Side-chain edits in a nanobody against a cobalamin biosynthesis protein

The surface covered by the binder ran from a helical patch across an exposed strand and its flanking loops, offering both hydrophobic side chains and backbone groups available for hydrogen bonding. It belonged to a cobalamin biosynthesis protein from Cyanophyceae, and the binder was a nanobody of 113 residues. Nothing was measured at the bench: structures and effects on binding alike were computed.

Target sequence: MPSHSRVLWIGIGCKRGTTREMLETAITEVLQKNHLAIEEVAGIATIDTKVNEVGLIELCRDRNLPLKTYPAEILRTISVPNPSNIVAEVGTPSVAEAAALCAANLPHAKAHQQSHQLLIPKQIFYSAVTVAVVQTQQQI

Starting nanobody: QVQLVESGGGLVQPGRSLRLSCAASGYDIEGFLAAWYRQAPGKQRELVASIGGSGYTNYADSVKGRFTISRDNGKNTVYLQMNSLKPEDTAVYYCNVGVGNYWGQGTQVTVSS

Co-folded model of the target and the binder:
Amino acid sequence: MPSHSRVLWIGIGCKRGTTREMLETAITEVLQKNHLAIEEVAGIATIDTKVNEVGLIELCRDRNLPLKTYPAEILRTISVPNPSNIVAEVGTPSVAEAAALCAANLPHAKAHQQSHQLLIPKQIFYSAVTVAVVQTQQQI
Amino acid sequence: QVQLVESGGGLVQPGRSLRLSCAASGYDIEGFLAAWYRQAPGKQRELVASIGGSGYTNYADSVKGRFTISRDNGKNTVYLQMNSLKPEDTAVYYCNVGVGNYWGQGTQVTVSS
């Protein structure tokens, strides 16, 4: 990647009242485990209802990370690579994956194209935080 | 260059209204979370209201029913309508668009009889 581009969108799903510290730990673990740097992150994406999650807002503010939000009806239209987690045991939605795909401008990618764009499928932390990472493609 | 400019503050009597504006230039606010914060003297800055990319809103308990956040992406501007103002609302008000990217100088709101 030329010139230190910020090309990663981090999608977040979380339970109501999830703390800033839990969110930061989850994001940091995903990035470190996958050898990704925070400097490569363009921003964080989530569902519109998370505008009331103080922990998420504070994290984004303190880390200088842009936050984009999307309505549920848009997120429902996104085809995510692993909706099958055959069992949604805790009812965890694919908000994280869908939001990251929306922010990366990949909302209508066909199933085959989606599997190549989702860099890190959802990772679940503390039964409370879902993290996914999508890499944007530069226009040619 | 990227700028956020808050305006619309002033000195008003309790029970009156003010409308704050936050005009962004140098980038497009569409899709980004926007928020208003306030900071009273000797207090920590607190979140007052937020609005998502599609217009979904949330408010601090202390302002629910009195304040309304809105956005006009075509004018690249975020608003805070403040009704039924109380002395406790006295503060410098700051907007933030994109959360964590930028703070303006703020606009002073003073509610006093």

Residues were numbered sequentially along each chain, without an antibody scheme. At the start, the backbones of binder G31, L33 and G98 were hydrogen-bonded to the target strand at L67 and T69, while the binder's CDR2 loop lay against target D48 to N52. Each trial edited the parent, meaning the best design so far.

Trial 1 made N101A in CDR3, where the asparagine had only grazed target N64. The edit was predicted to destabilize the complex and was dropped. The variant could not be placed reliably, and so faint an original contact did little to explain the loss.

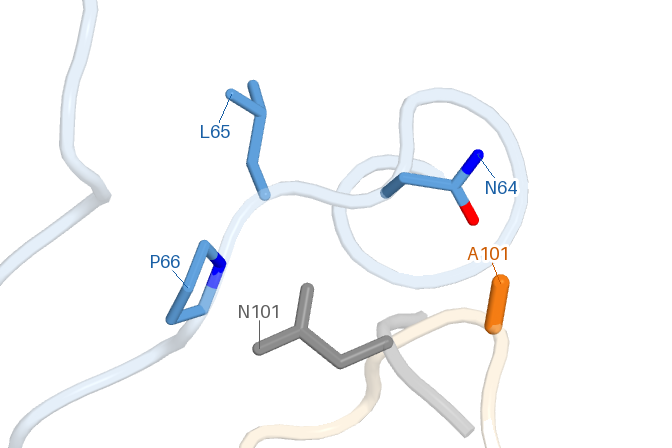
N101A beside target N64, L65 and P66, with the old side chain gray, the new one orange and target residues blue. Only one of the repeated predictions is pictured each time, with dashes for its possible hydrogen bonds; only those that persist from model to model count as bonds in the text.

Trial 2, G53N, replaced a CDR2 glycine whose backbone hydrogen-bonded to target D48 and T69. The variant was modelled as binding less tightly than the parent and was discarded. Its position was uncertain, but a side chain may have been awkward in this version of the loop.

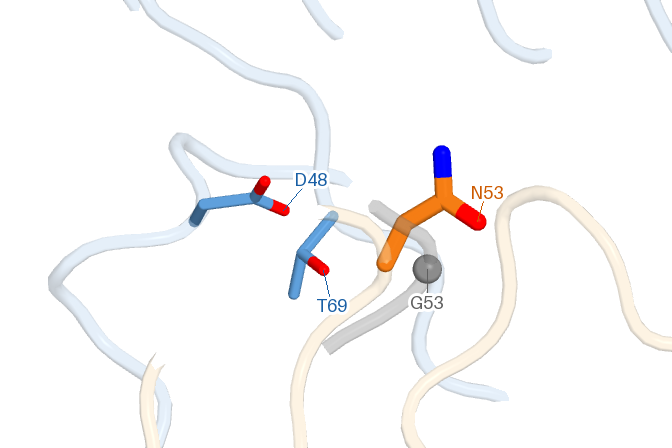
G53N beside target D48 and T69.

Trial 3, S54T, altered the neighbouring serine, which hydrogen-bonded to target D48 and rested against P71. In the prediction, the edit appeared to compromise binding, and serine stayed. No dependable structure emerged; since threonine retained a hydroxyl, its extra methyl branch was a plausible cause.

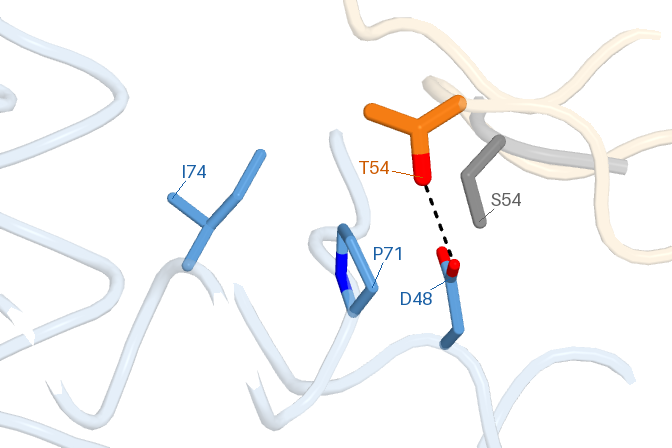
S54T with target D48, P71 and I74.

Trial 4, Y56F, removed the hydroxyl from a CDR2 ring lying against target D48, T49 and V51. With this edit, binding was expected to go down, so the parent stood. The binding geometry was unresolved. A polar group may have mattered here, although the tyrosine had shown no hydrogen bond to the target.

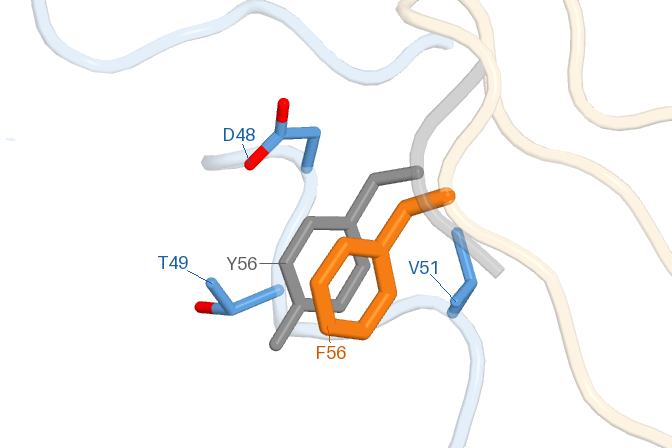
Y56F with target D48, T49 and V51.

Trial 5, S54Y, put an aromatic ring in place of the serine that met target D48 and P71. It was predicted to stabilize the complex greatly, and the variant became the parent. The tyrosine gave up the hydrogen bond to D48 but lay against target Y70, P71 and I74. Covering this hydrophobic patch probably outweighed the lost polar contact.

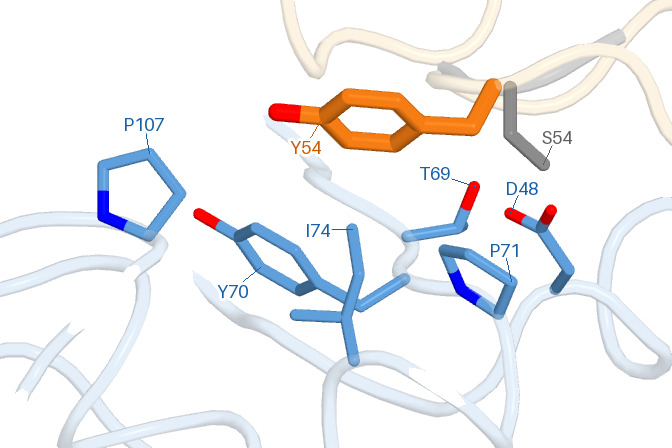
S54Y among target D48, Y70, P71 and I74.

Trial 6, S50I, changed a CDR2 serine that in this parent only brushed target V51. The variant was modelled as binding about as tightly as the parent and was not kept. Isoleucine did pack against V51, but the closer hydrophobic contact apparently brought no net benefit.

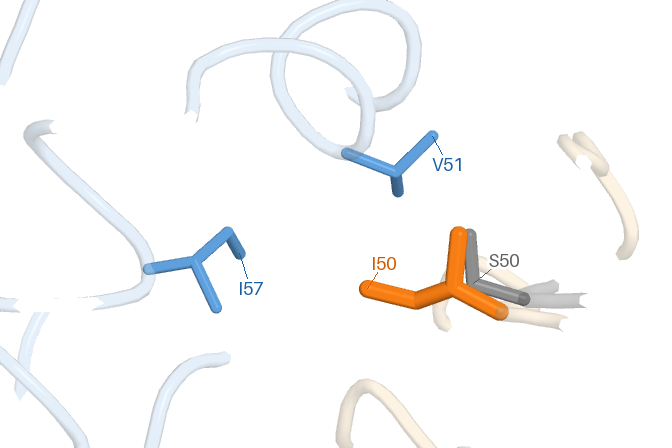
S50I beside target V51 and I57.

Trial 7, Y54L, exchanged the ring on target Y70, P71 and I74 for an aliphatic side chain. The edit appeared to compromise predicted binding severely, and tyrosine was retained. Although the variant had no trustworthy placement, the result suggested that the patch needed the reach or flat face of a ring as well as hydrophobicity.

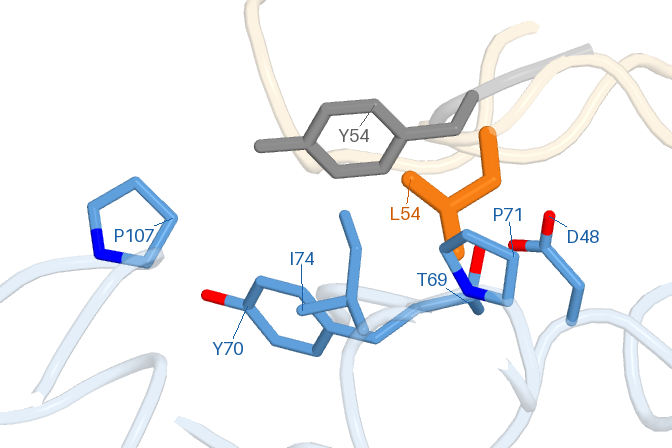
Y54L laid onto the earlier design's pose, near target Y70, P71 and I74.

Trial 8, G31Y, enlarged a CDR1 glycine joined to target T69 by a hydrogen bond between their backbones. Binding was expected to fall sharply, and the edit was rejected. The complex could not be modelled with confidence. Glycine may have allowed a backbone shape that tyrosine could not readily adopt.

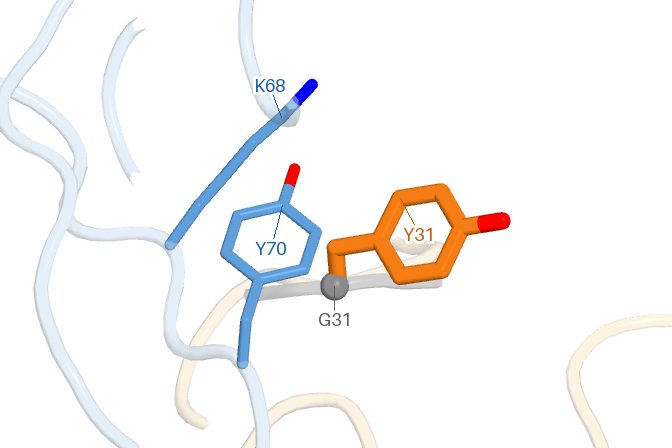
G31Y beside target K68 and Y70.

Trial 9, G98F, enlarged a CDR3 glycine that by now made only glancing contact with target L65, P66 and L67. The edit was predicted to stabilize the complex and was carried forward. Phenylalanine packed against target I57, C60 and L67, and its backbone hydrogen-bonded to that of L67. The ring probably filled a hydrophobic space between helix and strand.

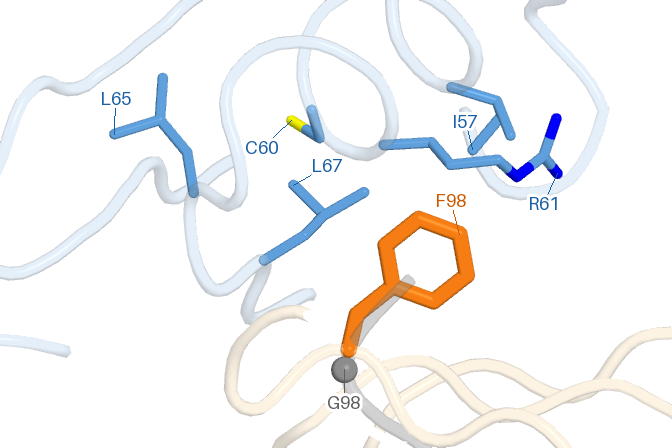
G98F among target I57, C60, R61 and L67.

Trial 10 applied G31Y to the new parent, in which the glycine still bonded to the backbone of target T69. The variant was modelled as binding far less tightly, so glycine remained. Yet the tyrosine kept that bond and packed against target K68 and Y70. Elsewhere, the backbones of binder Y54 and Y56 gained hydrogen bonds to target D48, and binder F98 reached target R61. These added contacts did not explain the loss, though backbone strain remained a possibility.

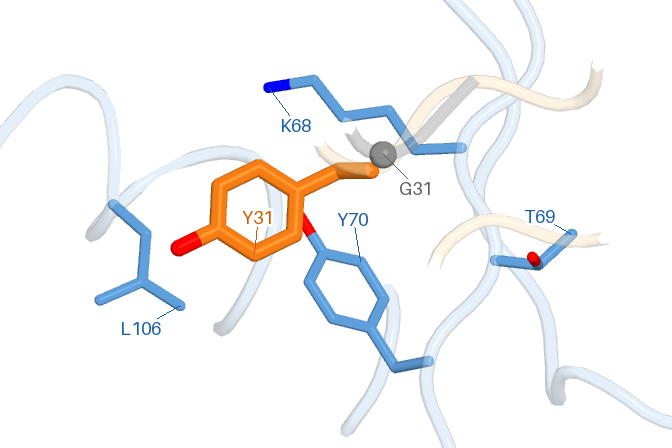
G31Y with target K68, T69 and Y70.

Trial 11, Y56S, shortened the side chain lying across target D48, T49 and V51. The edit appeared to boost predicted binding and joined the parent. Serine sat against D48 and hydrogen-bonded to it through both backbone and side chain. Binder L33 gained contact with target I57, binder S50 bonded to the backbone of target V51, and the backbone of binder Y54 bonded to D48, while binder Y37 lost a hydrogen bond to target R61. A small hydroxyl-bearing residue probably suited the aspartate and let CDR2 settle closer.

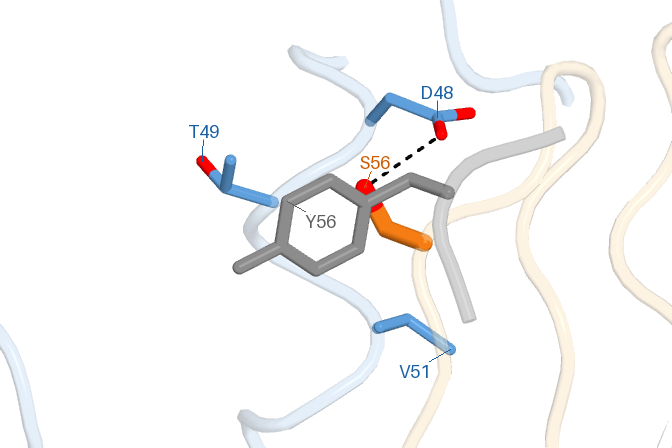
Y56S with target D48, T49 and V51.

Trial 12, F98V, replaced the ring touching target I57, C60, R61 and L67. Binding was expected to drop steeply, and phenylalanine stayed. Valine kept the backbone bond and packing at L67 but no longer reached the helix. That lost packing was the likely cost, which the return of the bond between binder Y37 and target R61 did not repay.

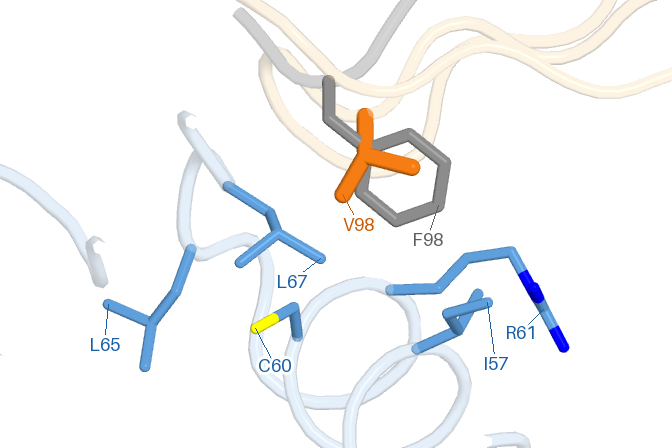
F98V among target I57, C60, R61 and L67.

Trial 13, Y54I, changed the tyrosine that covered target Y70, P71 and I74 and bonded through its backbone to D48. It was predicted to destabilize the complex greatly and was set aside. Isoleucine preserved the backbone bond and touched D48 and P71, but lost Y70 and I74, again pointing to the value of the ring's reach.

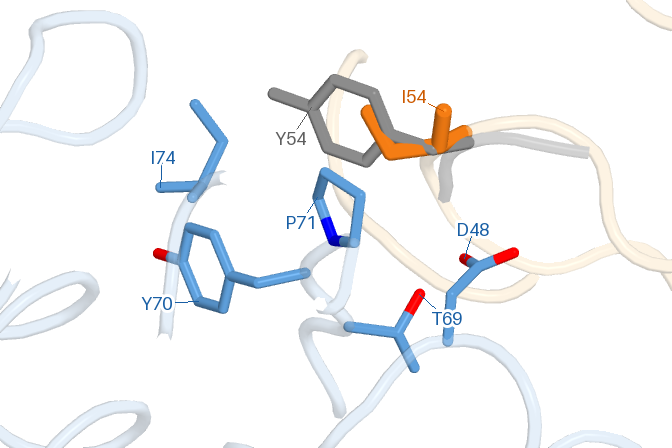
Y54I among target D48, Y70, P71 and I74.

Trial 14 revisited G53N, with the glycine backbone still bonded to target D48 and T69. The variant was modelled as binding roughly as tightly as the parent, which was retained. Asparagine kept those bonds, while binder L47 gained contact with target I57 and binder Y54 with target D48. The contrast with trial 2 suggested that tolerance here depended on the surrounding residues.

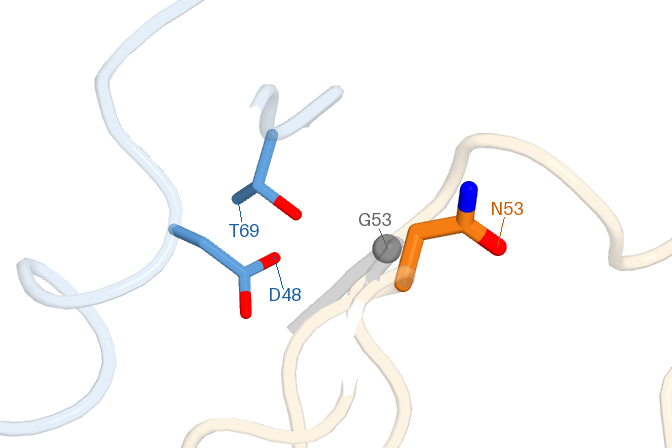
G53N with target D48 and T69.

Trial 15, Y54D, substituted an acid for the tyrosine on target Y70, P71 and I74. The edit appeared to compromise computed binding heavily and was discarded. No reliable arrangement was found, but a short, charged side chain probably suited the hydrophobic patch poorly and may have been repelled by target D48.

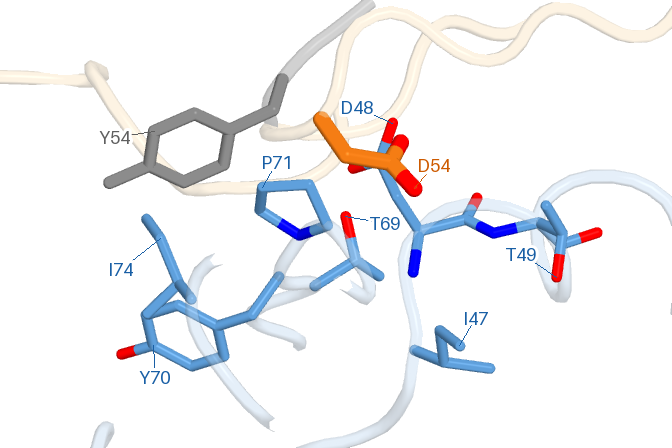
Y54D laid onto the earlier design's pose, near target D48, Y70, P71 and I74.

Trial 16, N96Q, lengthened a CDR3 amide that scarcely reached target R61. Binding was expected to stay about flat, and the parent was unchanged. Glutamine met R61 just as lightly, consistent with a position that contributed little.

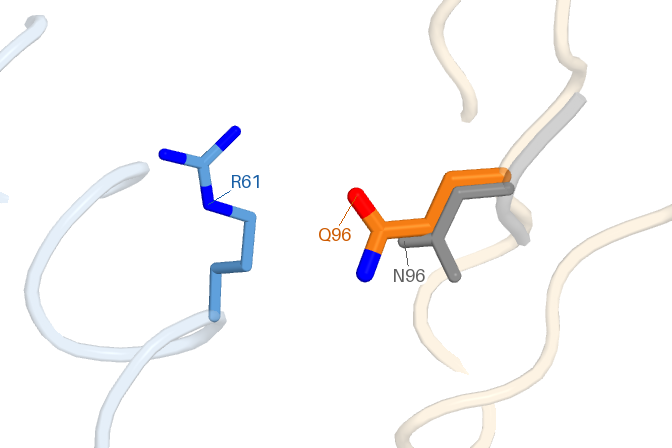
N96Q beside target R61.

The best design overall was S54Y/Y56S/G98F, which was predicted to bind far better than the starting nanobody and had a confidently modelled interface.

Final nanobody: QVQLVESGGGLVQPGRSLRLSCAASGYDIEGFLAAWYRQAPGKQRELVASIGGYGSTNYADSVKGRFTISRDNGKNTVYLQMNSLKPEDTAVYYCNVFVGNYWGQGTQVTVSS

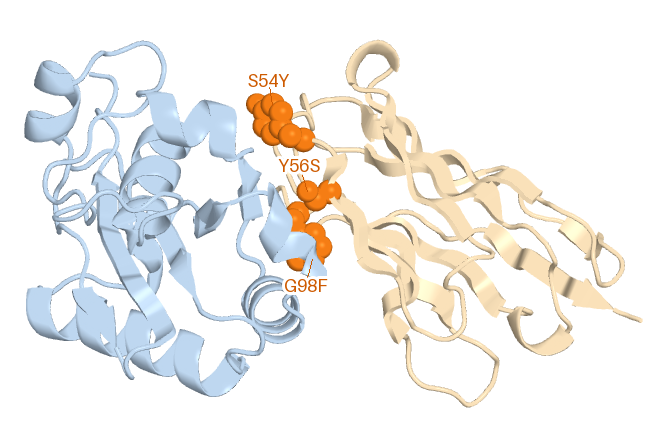
The whole final complex, with the target pale blue, the binder pale orange and the side chains changed by S54Y/Y56S/G98F as orange spheres.

Taken together, the predictions favored a binder with aromatic anchors on separate hydrophobic patches: tyrosine at position 54 over target Y70, P71 and I74, and phenylalanine at 98 against target I57, C60, R61 and L67. They also favored a small hydrogen-bond donor at binder position 56, joining the CDR2 backbone around target D48. These sat alongside backbone bonds from binder G31, L33 and F98 to the target strand, and packing by binder F32, L33, N58 and W103, whose side chains were never varied.

In the binder, the predictions argued against aliphatic or acidic replacements at 54, valine at 98, tyrosine at 31 and, at least in the starting design, phenylalanine at 56 and alanine at 101. The edits tried at 50, 53 and 96 offered no gain. Extra contacts alone were an unreliable guide, and the favored side chains were those whose reach and polarity matched the surface beneath them.